Engineer: What surface does this 85-residue minibinder cover on 7,8-dihydroneopterin aldolase from Hyphomicrobiales?

The target: MSDRIFLRGVQVHGRHGVFEEERRLGQRFIFDVDYWLDASVPARTDDVASSVSYADIHAAIVEIGAGEPVALLETLAENLAQTILGRFPAIEQVRIEVHKPSAPIVGIFSDVGVEIIRRRP

The starting binder: MSSEERVVEVALKALEEGKSLKEKDFDMVIEEMKNFGLFKDKEDFESKSKEEIKEILEKFIKEHPNGEGVVILLAAILRKLREAQ

Analyst: It covers a largely hydrophobic target loop, Pro101 to Ser110, and a stretch from His13 to Arg28 that mixes nonpolar and charged side chains. All structures and outcomes here are predictions, not measurements, and real binding may differ.

Engineer: The binder's loop residue Asn66 hydrogen-bonds to the target's Gly107 backbone and touches Ile108 and Phe109. Does changing asparagine 66 to tyrosine raise binding?

Analyst: It doesn't; it lowers predicted binding. The mutant cannot be placed reliably, so any reason is a guess, but a bulky ring may not fit where the small amide does.

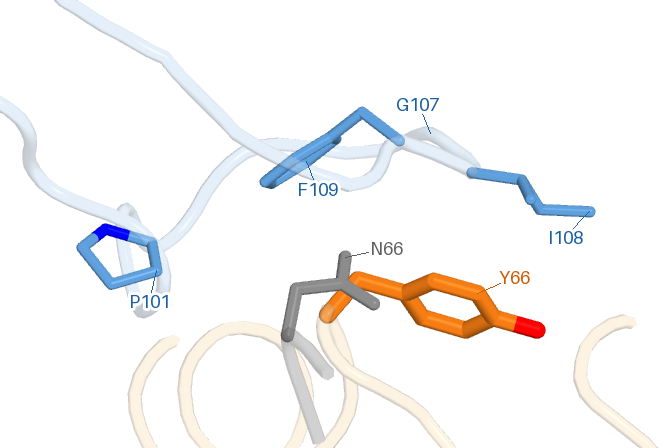
Asparagine 66 to tyrosine, with the old side chain gray, the new one orange, and target Pro101, Gly107, Ile108 and Phe109 blue. Dashes in these pictures mark polar contacts in a single prediction; the discussion ignores those that don't recur across predictions.

Engineer: In binder helix 5, Ala76 touches target Phe19. Is alanine 76 to isoleucine harmful or helpful?

Analyst: Helpful, by prediction, and this becomes the current lead. Ile76 keeps Phe19 and also reaches target Glu21 and Pro104, probably filling space that a methyl group leaves empty.

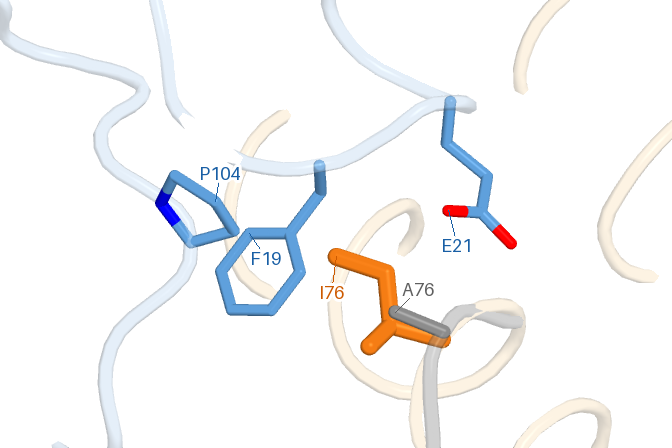
Alanine 76 to isoleucine, with target Phe19, Glu21 and Pro104.

Engineer: Ser3, in binder helix 1, only grazes target His13. Would you keep or drop serine 3 to glutamine?

Analyst: Keep it; modelled binding improves, so it carries forward. Gln3 rests on His13 and hydrogen-bonds to the target backbone at Leu25 and Gly26, which serine seems too short to reach. Binder Ile72 also gains contact with Leu25.

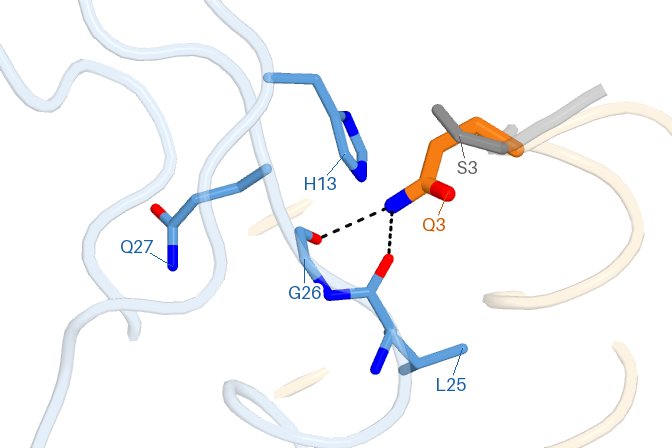
Serine 3 to glutamine, with target His13, Leu25, Gly26 and Gln27.

Engineer: Phe36, in binder helix 2, lies against target Gly107 and Ile108. Does phenylalanine 36 to threonine leave binding unchanged?

Analyst: Yes, about unchanged in the prediction, and the current lead stays. Thr36 merely brushes target Val106, Gly107 and Ile108, suggesting the ring adds little overall.

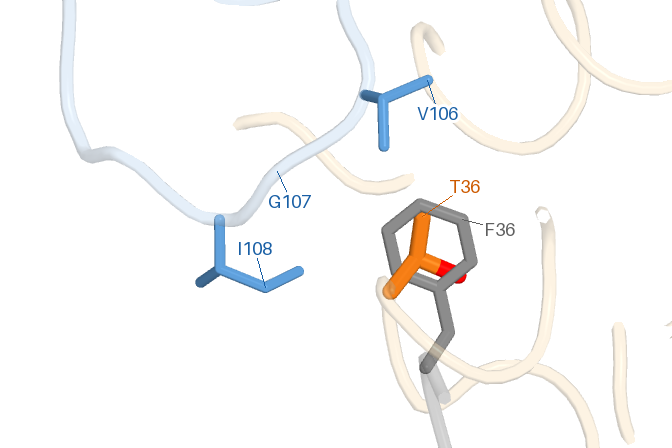
Phenylalanine 36 to threonine, with target Val106, Gly107 and Ile108.

Engineer: Binder Phe60, in helix 4, touches target Ile108, while binder Ile76 meets Phe19, Glu21 and Pro104. What is the net effect of phenylalanine 60 to valine with isoleucine 76 to threonine?

Analyst: A net loss in predicted binding. Val60 has no stable target contact, and Thr76 keeps Phe19 and hydrogen-bonds to Glu21 but loses Pro104. Binder Asn66 also loses contacts, though binder Glu32 gains target Val106. Reduced hydrophobic packing is plausible, but neither substitution can be blamed alone.

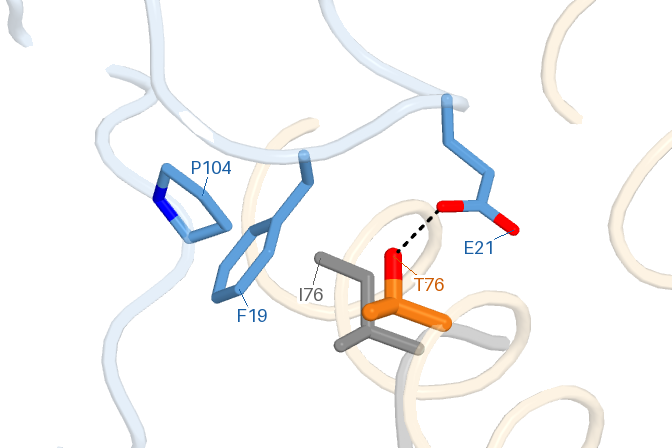
Isoleucine 76 to threonine, with target Phe19, Glu21 and Pro104.

Engineer: Binder Gln3 holds target His13 and the Leu25 and Gly26 backbone, whereas Asn35, in binder helix 2, has no lasting contact. Say whether glutamine 3 to valine with asparagine 35 to lysine raises binding.

Analyst: It doesn't; computed binding falls. Val3 still touches His13, but its side chain cannot hydrogen-bond, and Lys35 finds no steady partner. Binder Glu68 loses its hydrogen bond to target Ser102, and binder Ile72 leaves Leu25. I suspect position 3, though this pair doesn't isolate it.

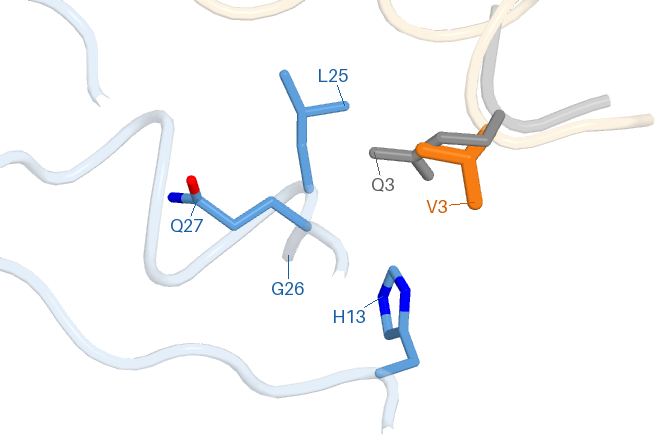
Glutamine 3 to valine, with target His13, Leu25, Gly26 and Gln27.

Engineer: Starting from those same Gln3 contacts, is glutamine 3 to threonine alone harmful or helpful?

Analyst: Harmful, the prediction suggests. Thr3 keeps target His13, but the backbone bonds vanish, along with the same Glu68 and Ile72 contacts. Polarity apparently isn't enough without glutamine's reach.

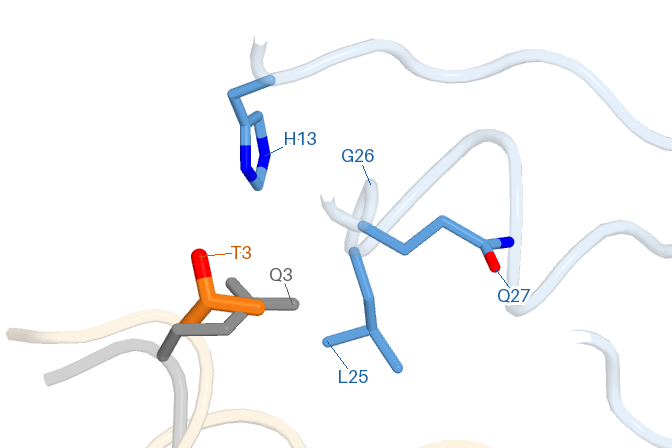
Glutamine 3 to threonine, with target His13, Leu25, Gly26 and Gln27.

Engineer: Binder Phe36 rests on target Gly107 and Ile108, and Glu68, in binder helix 5, hydrogen-bonds to target Ser102. Would you keep or drop phenylalanine 36 to tyrosine with glutamate 68 to isoleucine?

Analyst: Drop it; predicted binding suffers badly. Tyr36 keeps the packing and adds a hydrogen bond to Gly107's backbone, while Ile68 touches Ser102 without bonding. Binder Gln3 and Pro65 lose hydrogen bonds to target Leu25 and Arg28, respectively. Those polar losses may outweigh the gain, though each substitution's share is unknown.

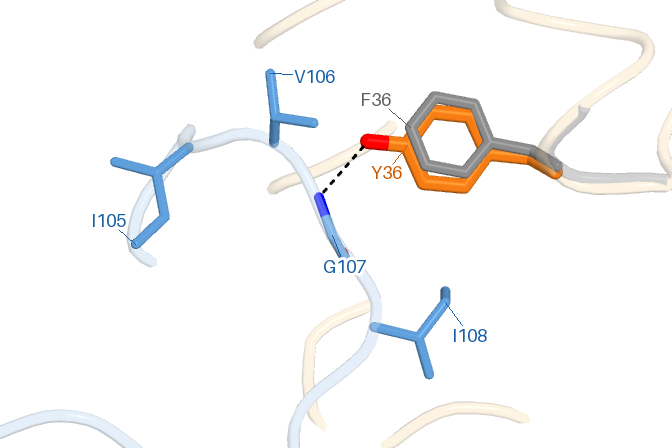
Phenylalanine 36 to tyrosine, with target Ile105 through Ile108.

Engineer: Binder Leu73, in helix 5, contacts target Pro104, Ile105 and Val106, next to the Gly107 and Ile108 that Phe36 covers. Does phenylalanine 36 to valine with leucine 73 to tryptophan leave binding unchanged?

Analyst: No, predicted binding goes up sharply, making this the current lead. Val36 touches Val106, Gly107 and Ile108, and Trp73 lies on Pro104 and Val106. Binder Glu32 gains Val106, and binder Glu68 gains a salt bridge to target Arg28 and packing on Ser102, although binder Ile72 and Lys80 lose target Leu25 and Phe19. A broad ring paired with a smaller side chain may seat the target loop better, but the credit belongs to the pair.

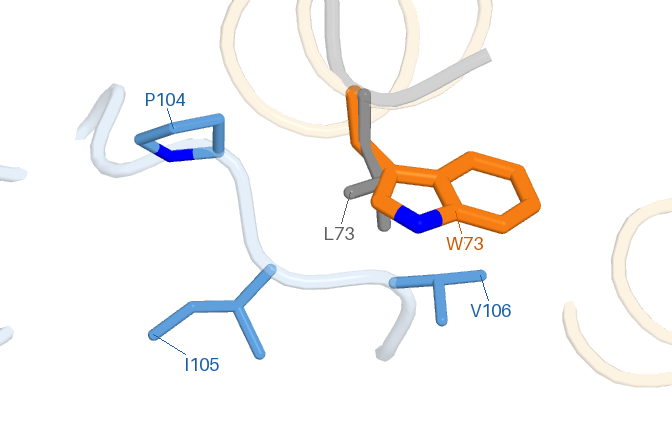
Leucine 73 to tryptophan, with target Pro104, Ile105 and Val106.

Engineer: His64, in a binder loop, leans on target Ile108. What is the net effect of histidine 64 to tyrosine?

Analyst: Essentially no net effect is predicted, so histidine stays. Tyr64 also touches Ile108, and either ring seems to serve.

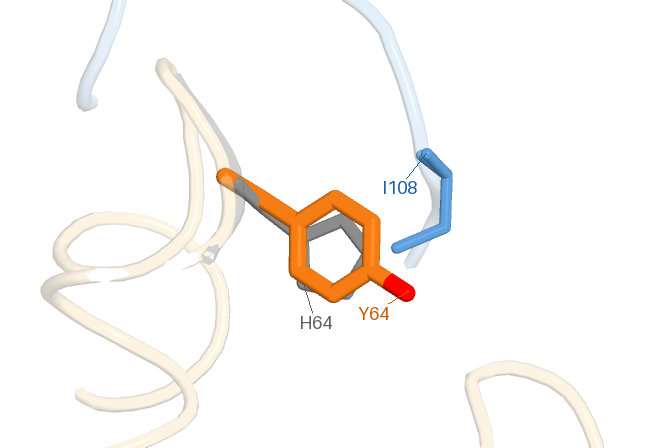
Histidine 64 to tyrosine, with target Ile108.

Engineer: Binder Glu68 now pairs with target Arg28 and both touches and hydrogen-bonds to Ser102. Say whether glutamate 68 to threonine raises binding.

Analyst: It doesn't; it lowers modelled binding. Thr68 hardly reaches Ser102 and has no charge to offer Arg28, which probably explains the loss.

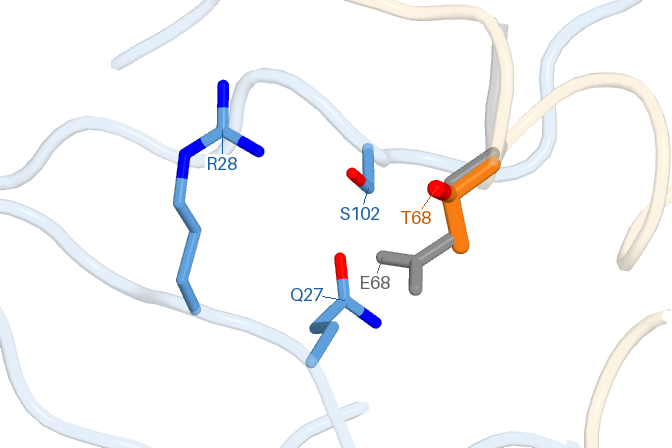
Glutamate 68 to threonine, with target Gln27, Arg28 and Ser102.

Engineer: In binder helix 5, Gly69 skims target Ser102 through Ile105, and Trp73 covers Pro104 and Val106. Is glycine 69 to serine with tryptophan 73 to leucine harmful or helpful?

Analyst: Very harmful, by prediction. No dependable arrangement of the complex emerges, so contacts cannot explain it. Serine might crowd the target loop and leucine might cover it less well, but the two aren't separated.

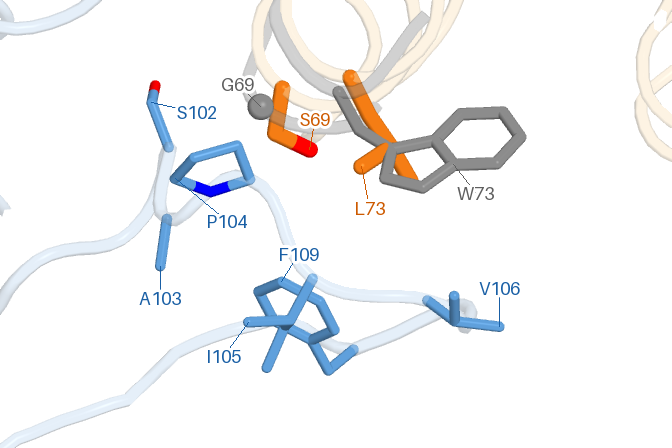
Glycine 69 to serine and tryptophan 73 to leucine, with target Ser102 through Val106 and Phe109.

Engineer: Ile72, on the same binder helix, sits against target Pro104. Would you keep or drop isoleucine 72 to asparagine?

Analyst: Drop it; expected binding suffers. Asn72 leaves Pro104 and only grazes target Glu21, Glu22 and Leu25, while binder Val7 and Glu68 lose packing on Leu25 and Ser102. A polar amide is probably a poor partner for proline's nonpolar ring.

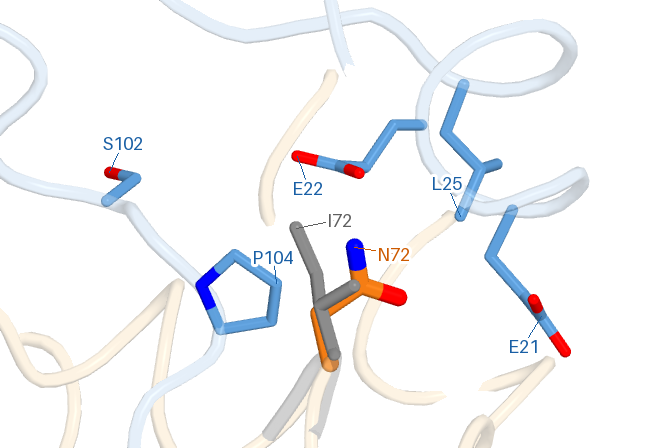
Isoleucine 72 to asparagine, with target Glu21, Glu22, Leu25, Ser102 and Pro104.

Engineer: Back at binder Glu68, with its bonds to target Arg28 and Ser102, does glutamate 68 to valine leave binding unchanged?

Analyst: No, computed binding goes down. Val68 touches Ser102 but forms neither bond, and binder Pro65 and Asn66 lose hydrogen bonds to target Arg28 and Phe109. As with threonine, the missing carboxylate is the likely cause.

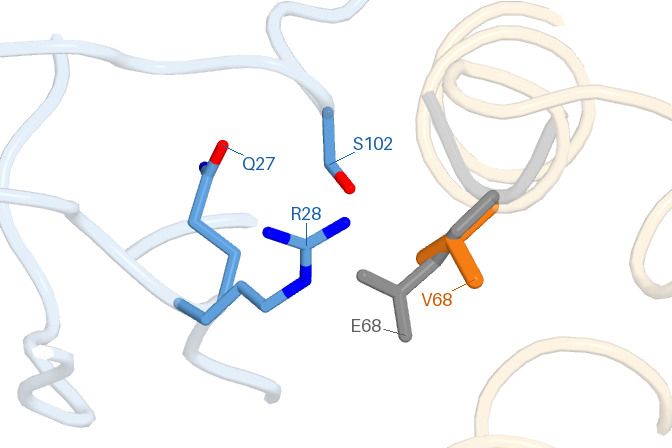
Glutamate 68 to valine, with target Gln27, Arg28 and Ser102.

Engineer: Arg79, in binder helix 5, lies against target Glu20 and Glu21 and forms salt bridges with them. What is the net effect of arginine 79 to valine?

Analyst: A net loss in predicted binding. Val79 scarcely meets Glu21. Binder Glu83 no longer sits near the like-charged Glu20, but that relief apparently doesn't repay the lost salt bridges.

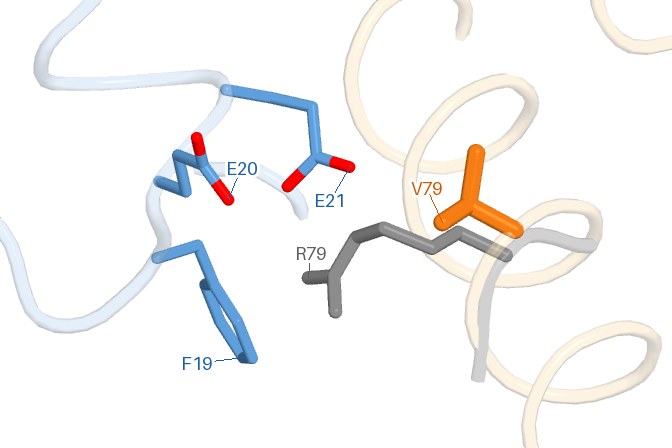
Arginine 79 to valine, with target Phe19, Glu20 and Glu21.

Engineer: Glu32, in binder helix 2, touches target Val106. Does glutamate 32 to alanine raise binding?

Analyst: It doesn't; modelled binding is about flat, and the current lead stands. Ala32 only brushes Val106, so that contact seems dispensable. Binder Ile72 also loses target Pro104, and the contacts don't explain why that costs so little here.

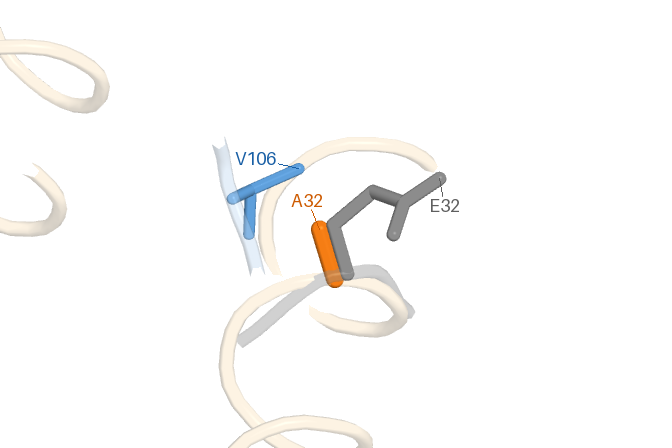
Glutamate 32 to alanine, with target Val106.

Engineer: Val10, in binder helix 1, rests on target Leu25. Is valine 10 to leucine harmful or helpful?

Analyst: Neither, by prediction, so valine stays. Leu10 keeps Leu25 and adds target Glu21, and binder Ile72 regains Leu25, but binder Gln3 slips off target His13. The changes may cancel.

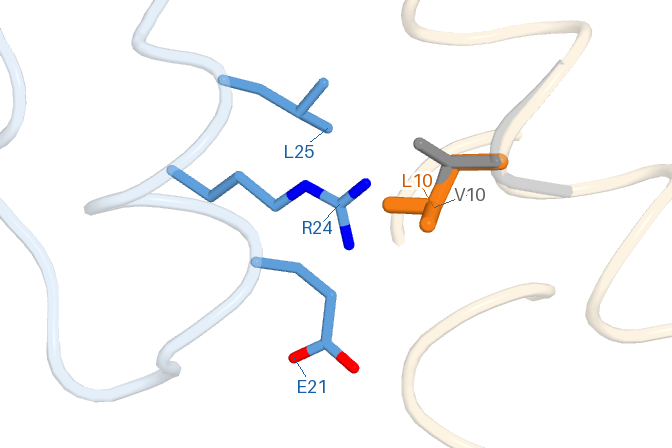
Valine 10 to leucine, with target Glu21, Arg24 and Leu25.

Engineer: Which design ranks best overall?

Analyst: The one combining serine 3 to glutamine, phenylalanine 36 to valine, leucine 73 to tryptophan and alanine 76 to isoleucine. It is predicted to bind far better than the start, with a confidently modelled interface.

Its sequence: MSQEERVVEVALKALEEGKSLKEKDFDMVIEEMKNVGLFKDKEDFESKSKEEIKEILEKFIKEHPNGEGVVIWLAIILRKLREAQ

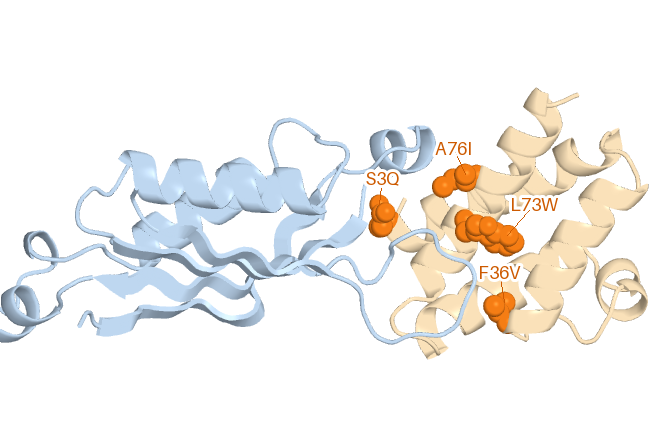
The whole final complex, with the target pale blue, the binder pale orange, and side chains that differ from the start as orange spheres.

Engineer: What does this target want from a binder?

Analyst: The predictions favor hydrophobic cover for target Phe19 and the loop from Pro104 to Ile108, supplied by binder Ile72, Ile76, probably Phe60, and the pairing of Val36 with Trp73. Around that, they favor polar side chains of suitable length and charge: Gln3 reaching the target's Leu25 and Gly26 backbone, Asn66 bonding to its Gly107 and Phe109 backbone, acidic Glu68 facing its Arg28 and Ser102, and basic Arg79 facing its Glu20 and Glu21.

They disfavor short side chains at binder position 3, tyrosine at 66, asparagine at 72, and removing the charge at 68 or 79. Serine at 69 is suspect, though it appears only alongside the loss of Trp73. The substitutions at 10, 32 and 64 make little difference, so an added contact alone need not improve predicted binding.